# Shaping a nanobody against the toxin YafO

The target, the bacterial toxin YafO: MIRVFTSKLLVEALTPEERQALIADFKQYKAGILPAAFGKDVPYDHAFNLDVIKQEQVRHIHLAESSVGFPVLLTQMKRTSDTHLAYCRGFRNDNCYLLMAILQPNAHQLARSNQVMYQLGVMAQLFRQKF

The starting nanobody: QVQLVETGGGLVQAGGSLRLSCAASGNTDYIDKMGWYRQAPGKQRELVAAINRGGQTKYADSVQGRFTISRDNAKNAVYLQMNSLTPEDTAVYFCNADVSDDRSDLFFEEYWGQGTQVTVSS

This is the structural model for those sequences.
């Protein structure tokens, strides 16, 4: 059974309805069904990324920027956007996930900020120490 | 983990009242927010009312002034008093709880009840 946690930052950034929809989509995604809102899913593993980001295996999913989602015929790897959901998997409990933040607008530029990425890395580290 | 059980649903005439109750059990020490959502057939689930640990409340515009959420922290229970009901209030009502991972309030997990039917006849 997939267990999904949200950070305090994300709880404060979303309405209850947006949060519920995001969690439902994420659970469906990890159960093997790609939601229309979800696209490319890759780690932050570039040479300029902080060690903590790489060590804690922080990933991001490209999110559709329209209410109808990505075009159905696009493969997941081709579904790109500048709105990214940062998340990580548990360390001891591989069925646990933390949704940390939605990076927007210009998510690629935000991911180059060491201040932003340090906050995500510390958050992932703390989660992975508990889970 | 937390389990939520709703009671108090049923059939009521328009203009009438109902009181919904939700009891939480399990690891209830870290429940931060509790609330009620509703879902009518063919519609998306929507927030009705929420109440946090400190007693602060939030209501959907459509129920403001008619519904009152309250909380009994000693019983780990939340209540929804629904007055002046109309047929548009007909839905399955779900209890929801947002549970912190511990006292640090860093990570939150949502829990849901199985729902209770409310039907308002004209």
């Amino acid at each position: 059974m997939i267990r999904v946690f949200t950070s305090k930052l994300l709880v404060e950034a979303l309405t209850p309805e947006e949060r519920q929809a995001l969690i439902a989509d994420f659970k469906q995604y990890k159960a093997g069904i790609l939601p229309a809102a979800f696209g490319k899913d890759v780690p932050y593993d570039h040479a300029f990324n902080l060690d903590v980001i790489k060590q804690e295996q922080v990933r991001h999913i490209h999110l559709a920027e329209s209410s109808v989602g990505f075009p159905v015929l696009l493969t997941q790897m081709k579904r790109t956007s500048d709105t990214h959901l940062a998340y990580c998997r548990g360390f001891r409990n591989d069925n646990c996930y933390l949704l940390m933040a939605i990076l927007q607008p210009n998510a690629h530029q935000l991911a180059r900020s060491n201040q932003v990425m340090y906050q995500l890395g510390v958050m992932a580290q703390l989660f992975r120490q508990k889970f | 983990q937390v389990q939520l059980v709703e009671t108090g649903g049923g059939l009521v005439q328009a203009g009438g009242s109902l009181r919904l109750s939700c009891a939480a059990s399990g690891n209830t020490d870290y429940i931060d927010k509790m609330g009620w959502y509703r879902q009518a057939p063919g519609k998306q689930r929507e927030l009705v009312a929420a109440i946090n640990r400190g007693g602060q409340t939030k209501y959907a515009d459509s129920v403001q002034g008619r519904f009152t959420i309250s909380r009994d922290n000693a019983k780990n229970a939340v209540y929804l008093q629904m007055n002046s009901l109309t047929p548009e209030d007909t839905a399955v009502y779900f209890c929801n709880a947002d549970v912190s991972d511990d006292r640090s309030d860093l990570f939150f997990e949502e829990y849901w009840g199985q729902g209770t039917q409310v039907t308002v006849s004209s």

The site on YafO combines a strand running through Arg3, Phe5 and Thr6, a largely helical stretch from Lys8 to Ile23, and a hydrophobic patch of Leu98, Leu126 and Phe127 beside Lys130. The nanobody engages it mainly through its CDR3 loop.

All structures and binding outcomes here are computed predictions, not measurements. Each trial alters the parent, the best nanobody so far. Numbering is sequential along each chain rather than by an antibody scheme, and residues below are the binder's unless marked as the target's.

## 1. What do Asp98Tyr and Glu109Asp do?

In CDR3, Asp98 forms a salt bridge with target Arg19, while Glu109 pairs with target Arg3 and rests against target Phe5.

Prediction: Computed affinity decreases sharply, and the parent stays. No reliable pose emerges. Removing one charge and shortening the other's reach may disrupt both bridges.

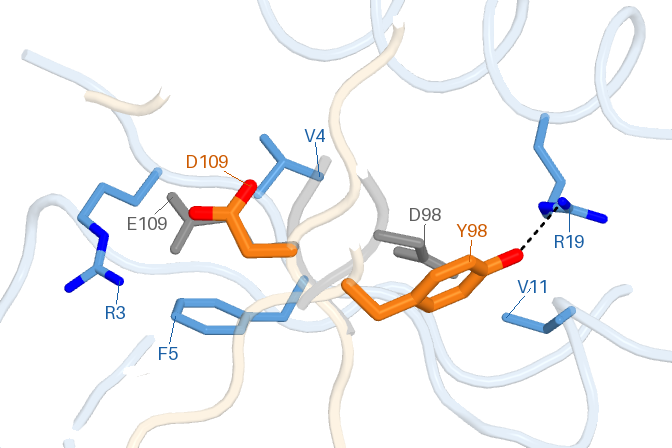
Glu109Asp and Asp98Tyr near target Arg3, Phe5 and Arg19, with old side chains gray, new ones orange and target residues blue. Throughout, dashed lines are the polar contacts of just the one model drawn; the text follows the consensus of the predictions, so the two can differ.

## 2. How do Asp101Ser and Glu109Met fare?

Asp101 pairs with target Lys130 and touches target Phe131; Glu109 bridges to target Arg3.

Prediction: The pair is computed to be highly unfavorable and is dropped. The binder cannot be placed with confidence, plausibly because neither neutral replacement can form a salt bridge.

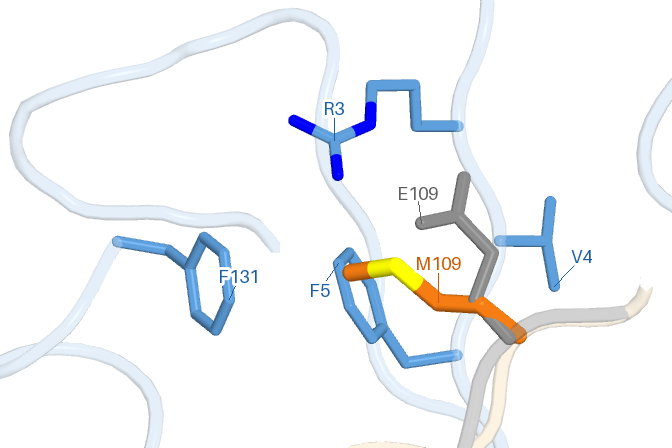
Glu109Met overlaid on the parent's pose, near target Arg3 and Phe5.

## 3. What follows from Asp102Arg and Phe108Leu?

Asp102 also pairs with target Lys130. Phe108 makes a backbone-to-backbone hydrogen bond with target Thr6 and packs against target Lys8 and Val11.

Prediction: Modelled affinity is essentially unchanged, so the parent stays. Arg102 finds no stable partner, while Leu108 keeps the backbone bond and the target Val11 contact. Both the Asp102 bridge and the ring at 108 appear dispensable.

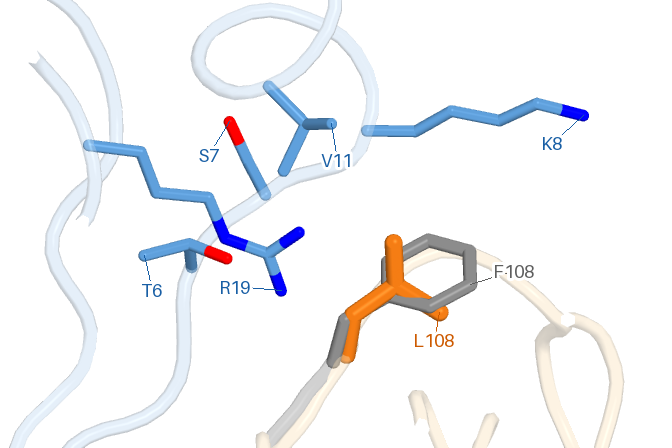
Phe108Leu beside target Thr6, Lys8 and Val11.

## 4. What does Ser104Thr change?

Ser104, in CDR3, only grazes target Lys130.

Prediction: The variant is about level by the score and is not kept. Thr104 makes no lasting contact, which suggests a peripheral position, although Asp101 gains a backbone hydrogen bond to target Lys130.

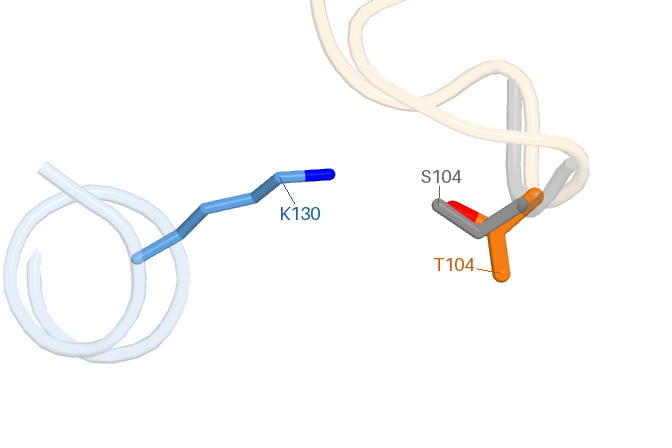
Ser104Thr near target Lys130.

## 5. What about Ser104Gly with Phe108Pro?

Ser104 sits at the fringe of the interface, whereas Phe108 bonds to the backbone of target Thr6.

Prediction: Expected affinity decreases steeply, no dependable pose is found, and the parent remains. Proline lacks an amide hydrogen and may break that backbone pairing; glycine may also loosen the loop.

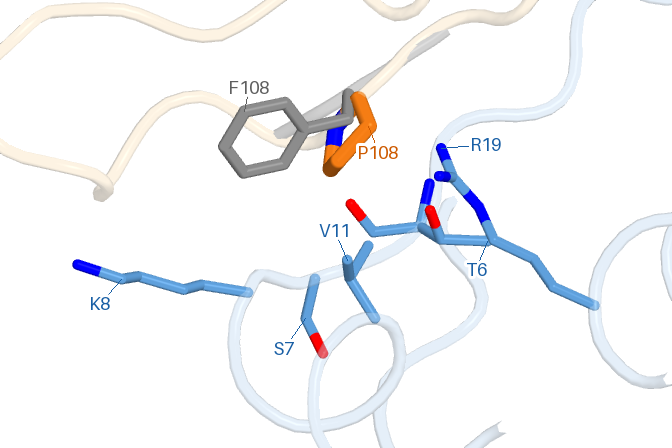
Phe108Pro overlaid on the parent's pose, near target Thr6 and Val11.

## 6. How does Leu106Pro fare?

Leu106, in CDR3, shares a backbone hydrogen bond with target Lys8.

Prediction: The substitution is computed to be favorable and is carried forward. Pro106 keeps the bond and adds packing against target Leu126, and its ring may stiffen the loop in a useful shape. Asp105 gains bonds to target Lys8 and Lys130, while Asp98 and Asp101 lose their salt bridges.

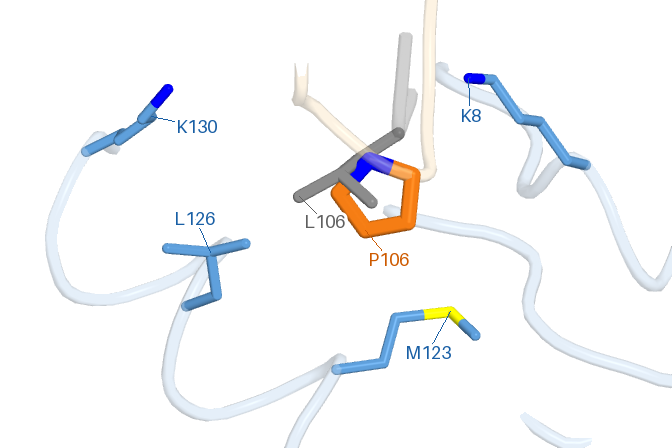
Leu106Pro with target Lys8 and Leu126.

## 7. What do Lys33Tyr and Pro106Gln do?

Lys33, in CDR1, now lies near the like-charged target Arg19. Pro106 contacts target Lys8 and Leu126.

Prediction: This variant is far inferior by the score and is discarded. Tyr33 has no steady partner, and Gln106 keeps only the backbone bond. Three aspartates regain salt bridges as Asp105 loses its own, so proline's packing or rigidity may matter more.

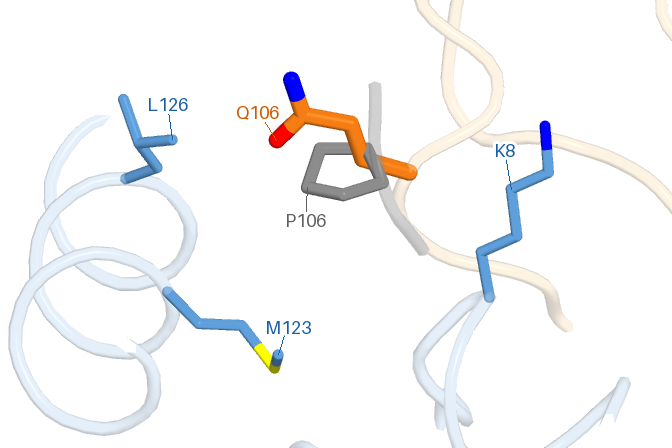
Pro106Gln with target Lys8 and Leu126.

## 8. What happens with Asp102Trp and Glu110Trp?

Asp102 now just brushes target Lys130, while Glu110 forms a salt bridge with target Arg19.

Prediction: Computed affinity decreases, and the parent stands. Trp102 makes no stable contact. Trp110 lies against target Pro16, Arg19 and Gln20, but framework Trp112 loses its contact with that glutamine. The added bulk may not repay the lost interactions.

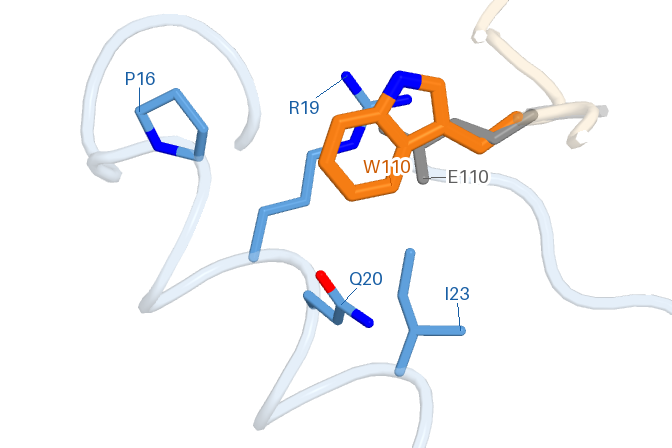
Glu110Trp beside target Pro16, Arg19 and Gln20.

## 9. How do Asp98Trp and Phe107Ile fare?

Asp98 scarcely reaches target Arg19. Phe107 occupies the patch of target Leu98, Leu126 and Phe127.

Prediction: The pair is computed to be strongly unfavorable and is dropped. Trp98 leans on target Arg19, Ile107 trades target Leu126 for target Phe5, and Pro106 loses its backbone bond. A smaller, branched residue may fill the patch poorly, though tryptophan could also displace the loop.

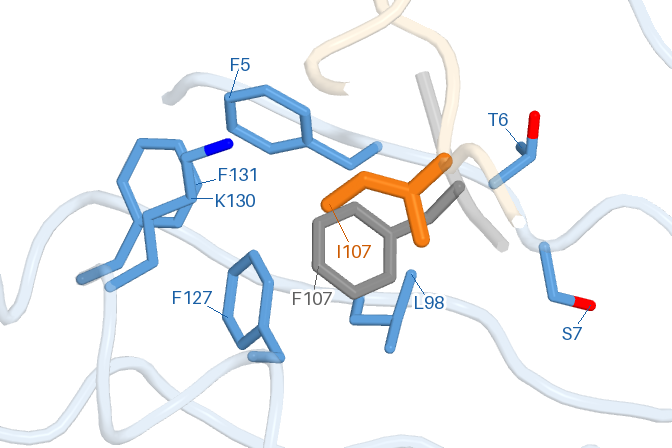
Phe107Ile among target Phe5, Leu98 and Phe127.

## 10. What comes of Asp101Arg and Phe108Tyr?

Asp101 lightly touches target Lys130, and the Phe108 ring meets target Lys8 and Val11.

Prediction: The design is inferior by the score, so neither is kept. Arg101 bonds to the backbone of target Lys130 and touches target Phe131. Tyr108 retains its backbone bond but loses target Val11. That loss, or positive charge near a lysine, could be the cost.

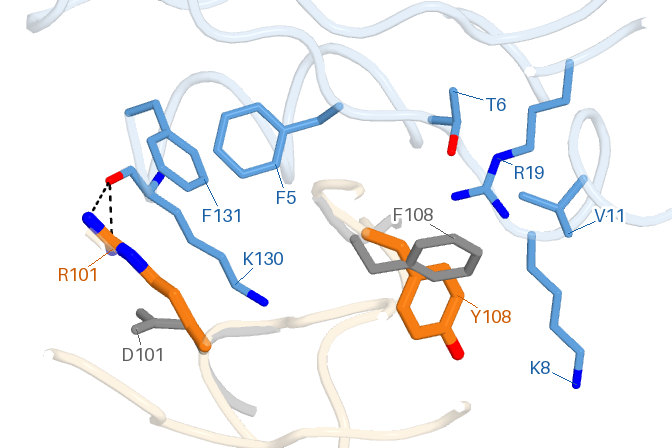
Phe108Tyr and Asp101Arg with target Lys8, Val11, Lys130 and Phe131.

## 11. What do Lys33Thr and Lys58Tyr change?

Lys33 remains near target Arg19, and Lys58, in CDR2, skims target Pro16.

Prediction: Modelled affinity increases, and both enter the parent. Thr33 packs against target Pro16, and Tyr58 covers target Thr15 and Pro16. Less charge repulsion and fuller packing are likely reasons, though the substitutions are not tested separately.

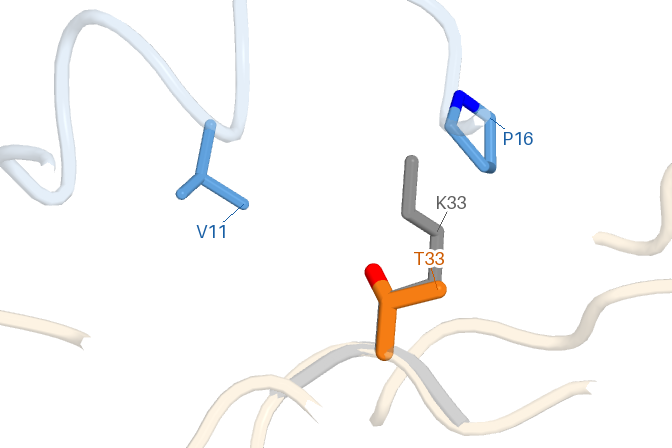
Lys33Thr near target Val11 and Pro16, with the old binder overlaid on the new pose.

## 12. What about Asp98Glu with Phe107Val?

In this parent, Asp98 again pairs with target Arg19. Phe107 contacts target Phe5, Leu98, Leu126 and Phe127.

Prediction: Expected affinity decreases greatly, and the parent stays. There is no trustworthy pose to inspect, but valine may be too small for the patch.

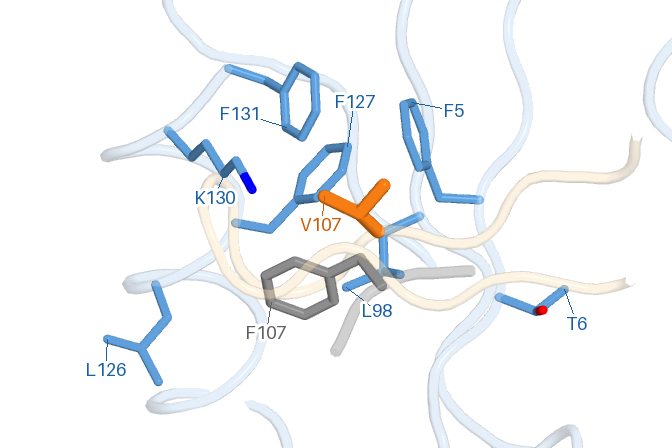
Phe107Val overlaid on the parent's pose, among target Phe5, Leu98, Leu126 and Phe127.

## 13. How do Asp32Tyr and Asp105Tyr fare?

Asp32, in CDR1, rests on target Val11; Asp105, in CDR3, hardly touches target Leu126.

Prediction: Superior by the score, this becomes the parent. Tyr32 contacts target Val11 and Glu12, and Tyr105 lies against target Met123 and Leu126. Aromatic rings probably suit these largely nonpolar surfaces better than carboxylates do.

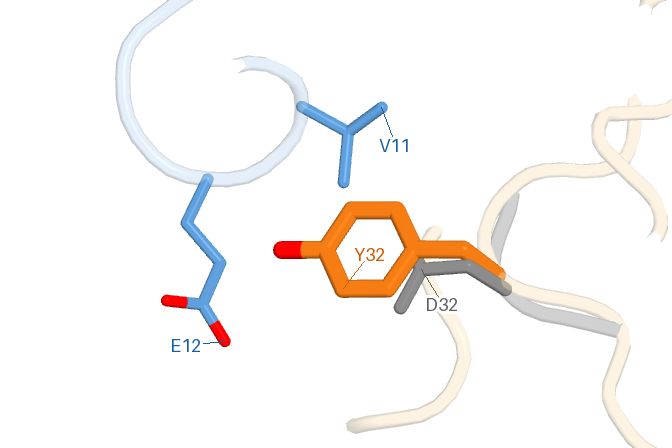
Asp32Tyr beside target Val11 and Glu12.

## 14. What follows from Asp98Glu and Glu110Thr?

Asp98 and Glu110 both form salt bridges with target Arg19.

Prediction: Computed affinity increases, and both are carried forward. Glu98 keeps its bridge, and both new residues hydrogen-bond to target Gln20, so one acid seems enough for the arginine. Finding Glu98 acceptable here points toward Phe107Val as the problem in trial 12, although the backgrounds differ.

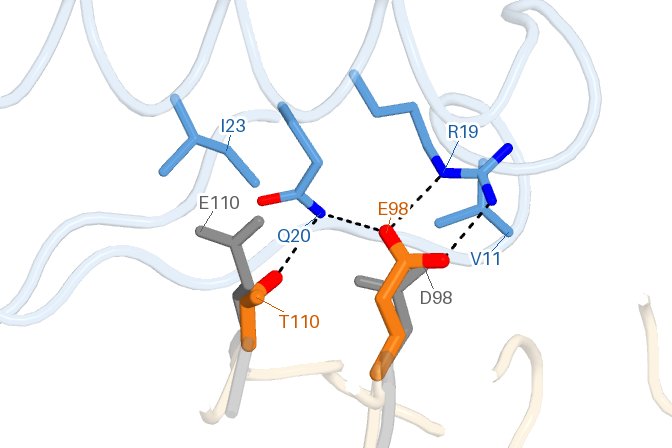
Asp98Glu and Glu110Thr with target Arg19 and Gln20.

## 15. What do Tyr58Gln and Glu109Asn do?

Tyr58 covers target Thr15 and Pro16. Glu109 pairs with target Arg3 and touches target Phe5.

Prediction: The variant is far inferior by the score and is set aside. Gln58 makes only glancing contacts, Asn109 keeps its packing without the salt bridge, and Tyr105 leaves target Met123 and Leu126. Any of these losses could contribute.

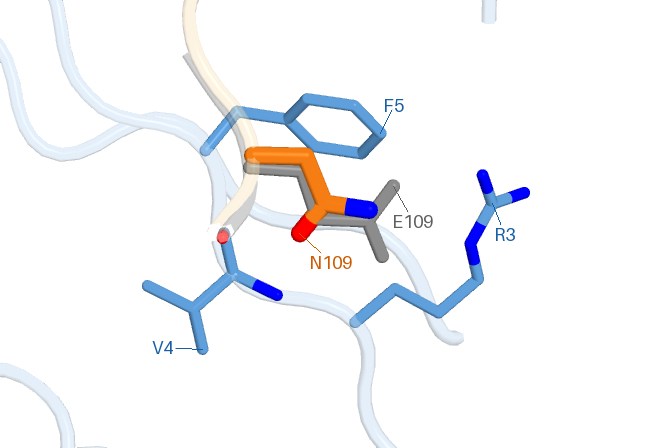
Glu109Asn near target Arg3 and Phe5.

## What does YafO want from a binder?

The best design comes from trial 14 and is far superior to the start by the score: QVQLVETGGGLVQAGGSLRLSCAASGNTDYIYTMGWYRQAPGKQRELVAAINRGGQTYYADSVQGRFTISRDNAKNAVYLQMNSLTPEDTAVYFCNAEVSDDRSYPFFETYWGQGTQVTVSS

It carries Asp32Tyr, Lys33Thr, Lys58Tyr, Asp98Glu, Asp105Tyr, Leu106Pro and Glu110Thr.

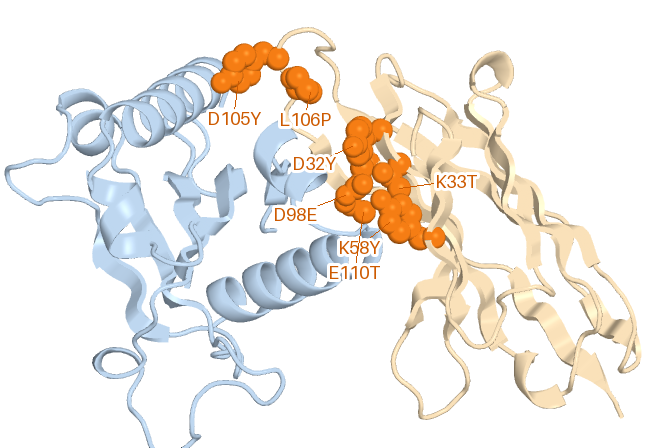
The final complex, with the target pale blue, the binder pale orange and substituted side chains as orange spheres.

The predictions favor a CDR3 core with proline at 106, phenylalanine at 107 in the hydrophobic patch, and glutamate at 109 facing target Arg3. Position 108 suits a nonpolar residue that touches target Val11 and can bond to the backbone of target Thr6.

Around that core, they favor tyrosines at 32, 58 and 105 over target Val11, Pro16 and Leu126, respectively. An acid at 98, with small polar residues at 33 and 110, complements target Arg19 and Gln20.

They argue against shrinking Phe107, putting proline at 108, or replacing Glu109, even with aspartate. Each of these cautions is an inference from paired substitutions.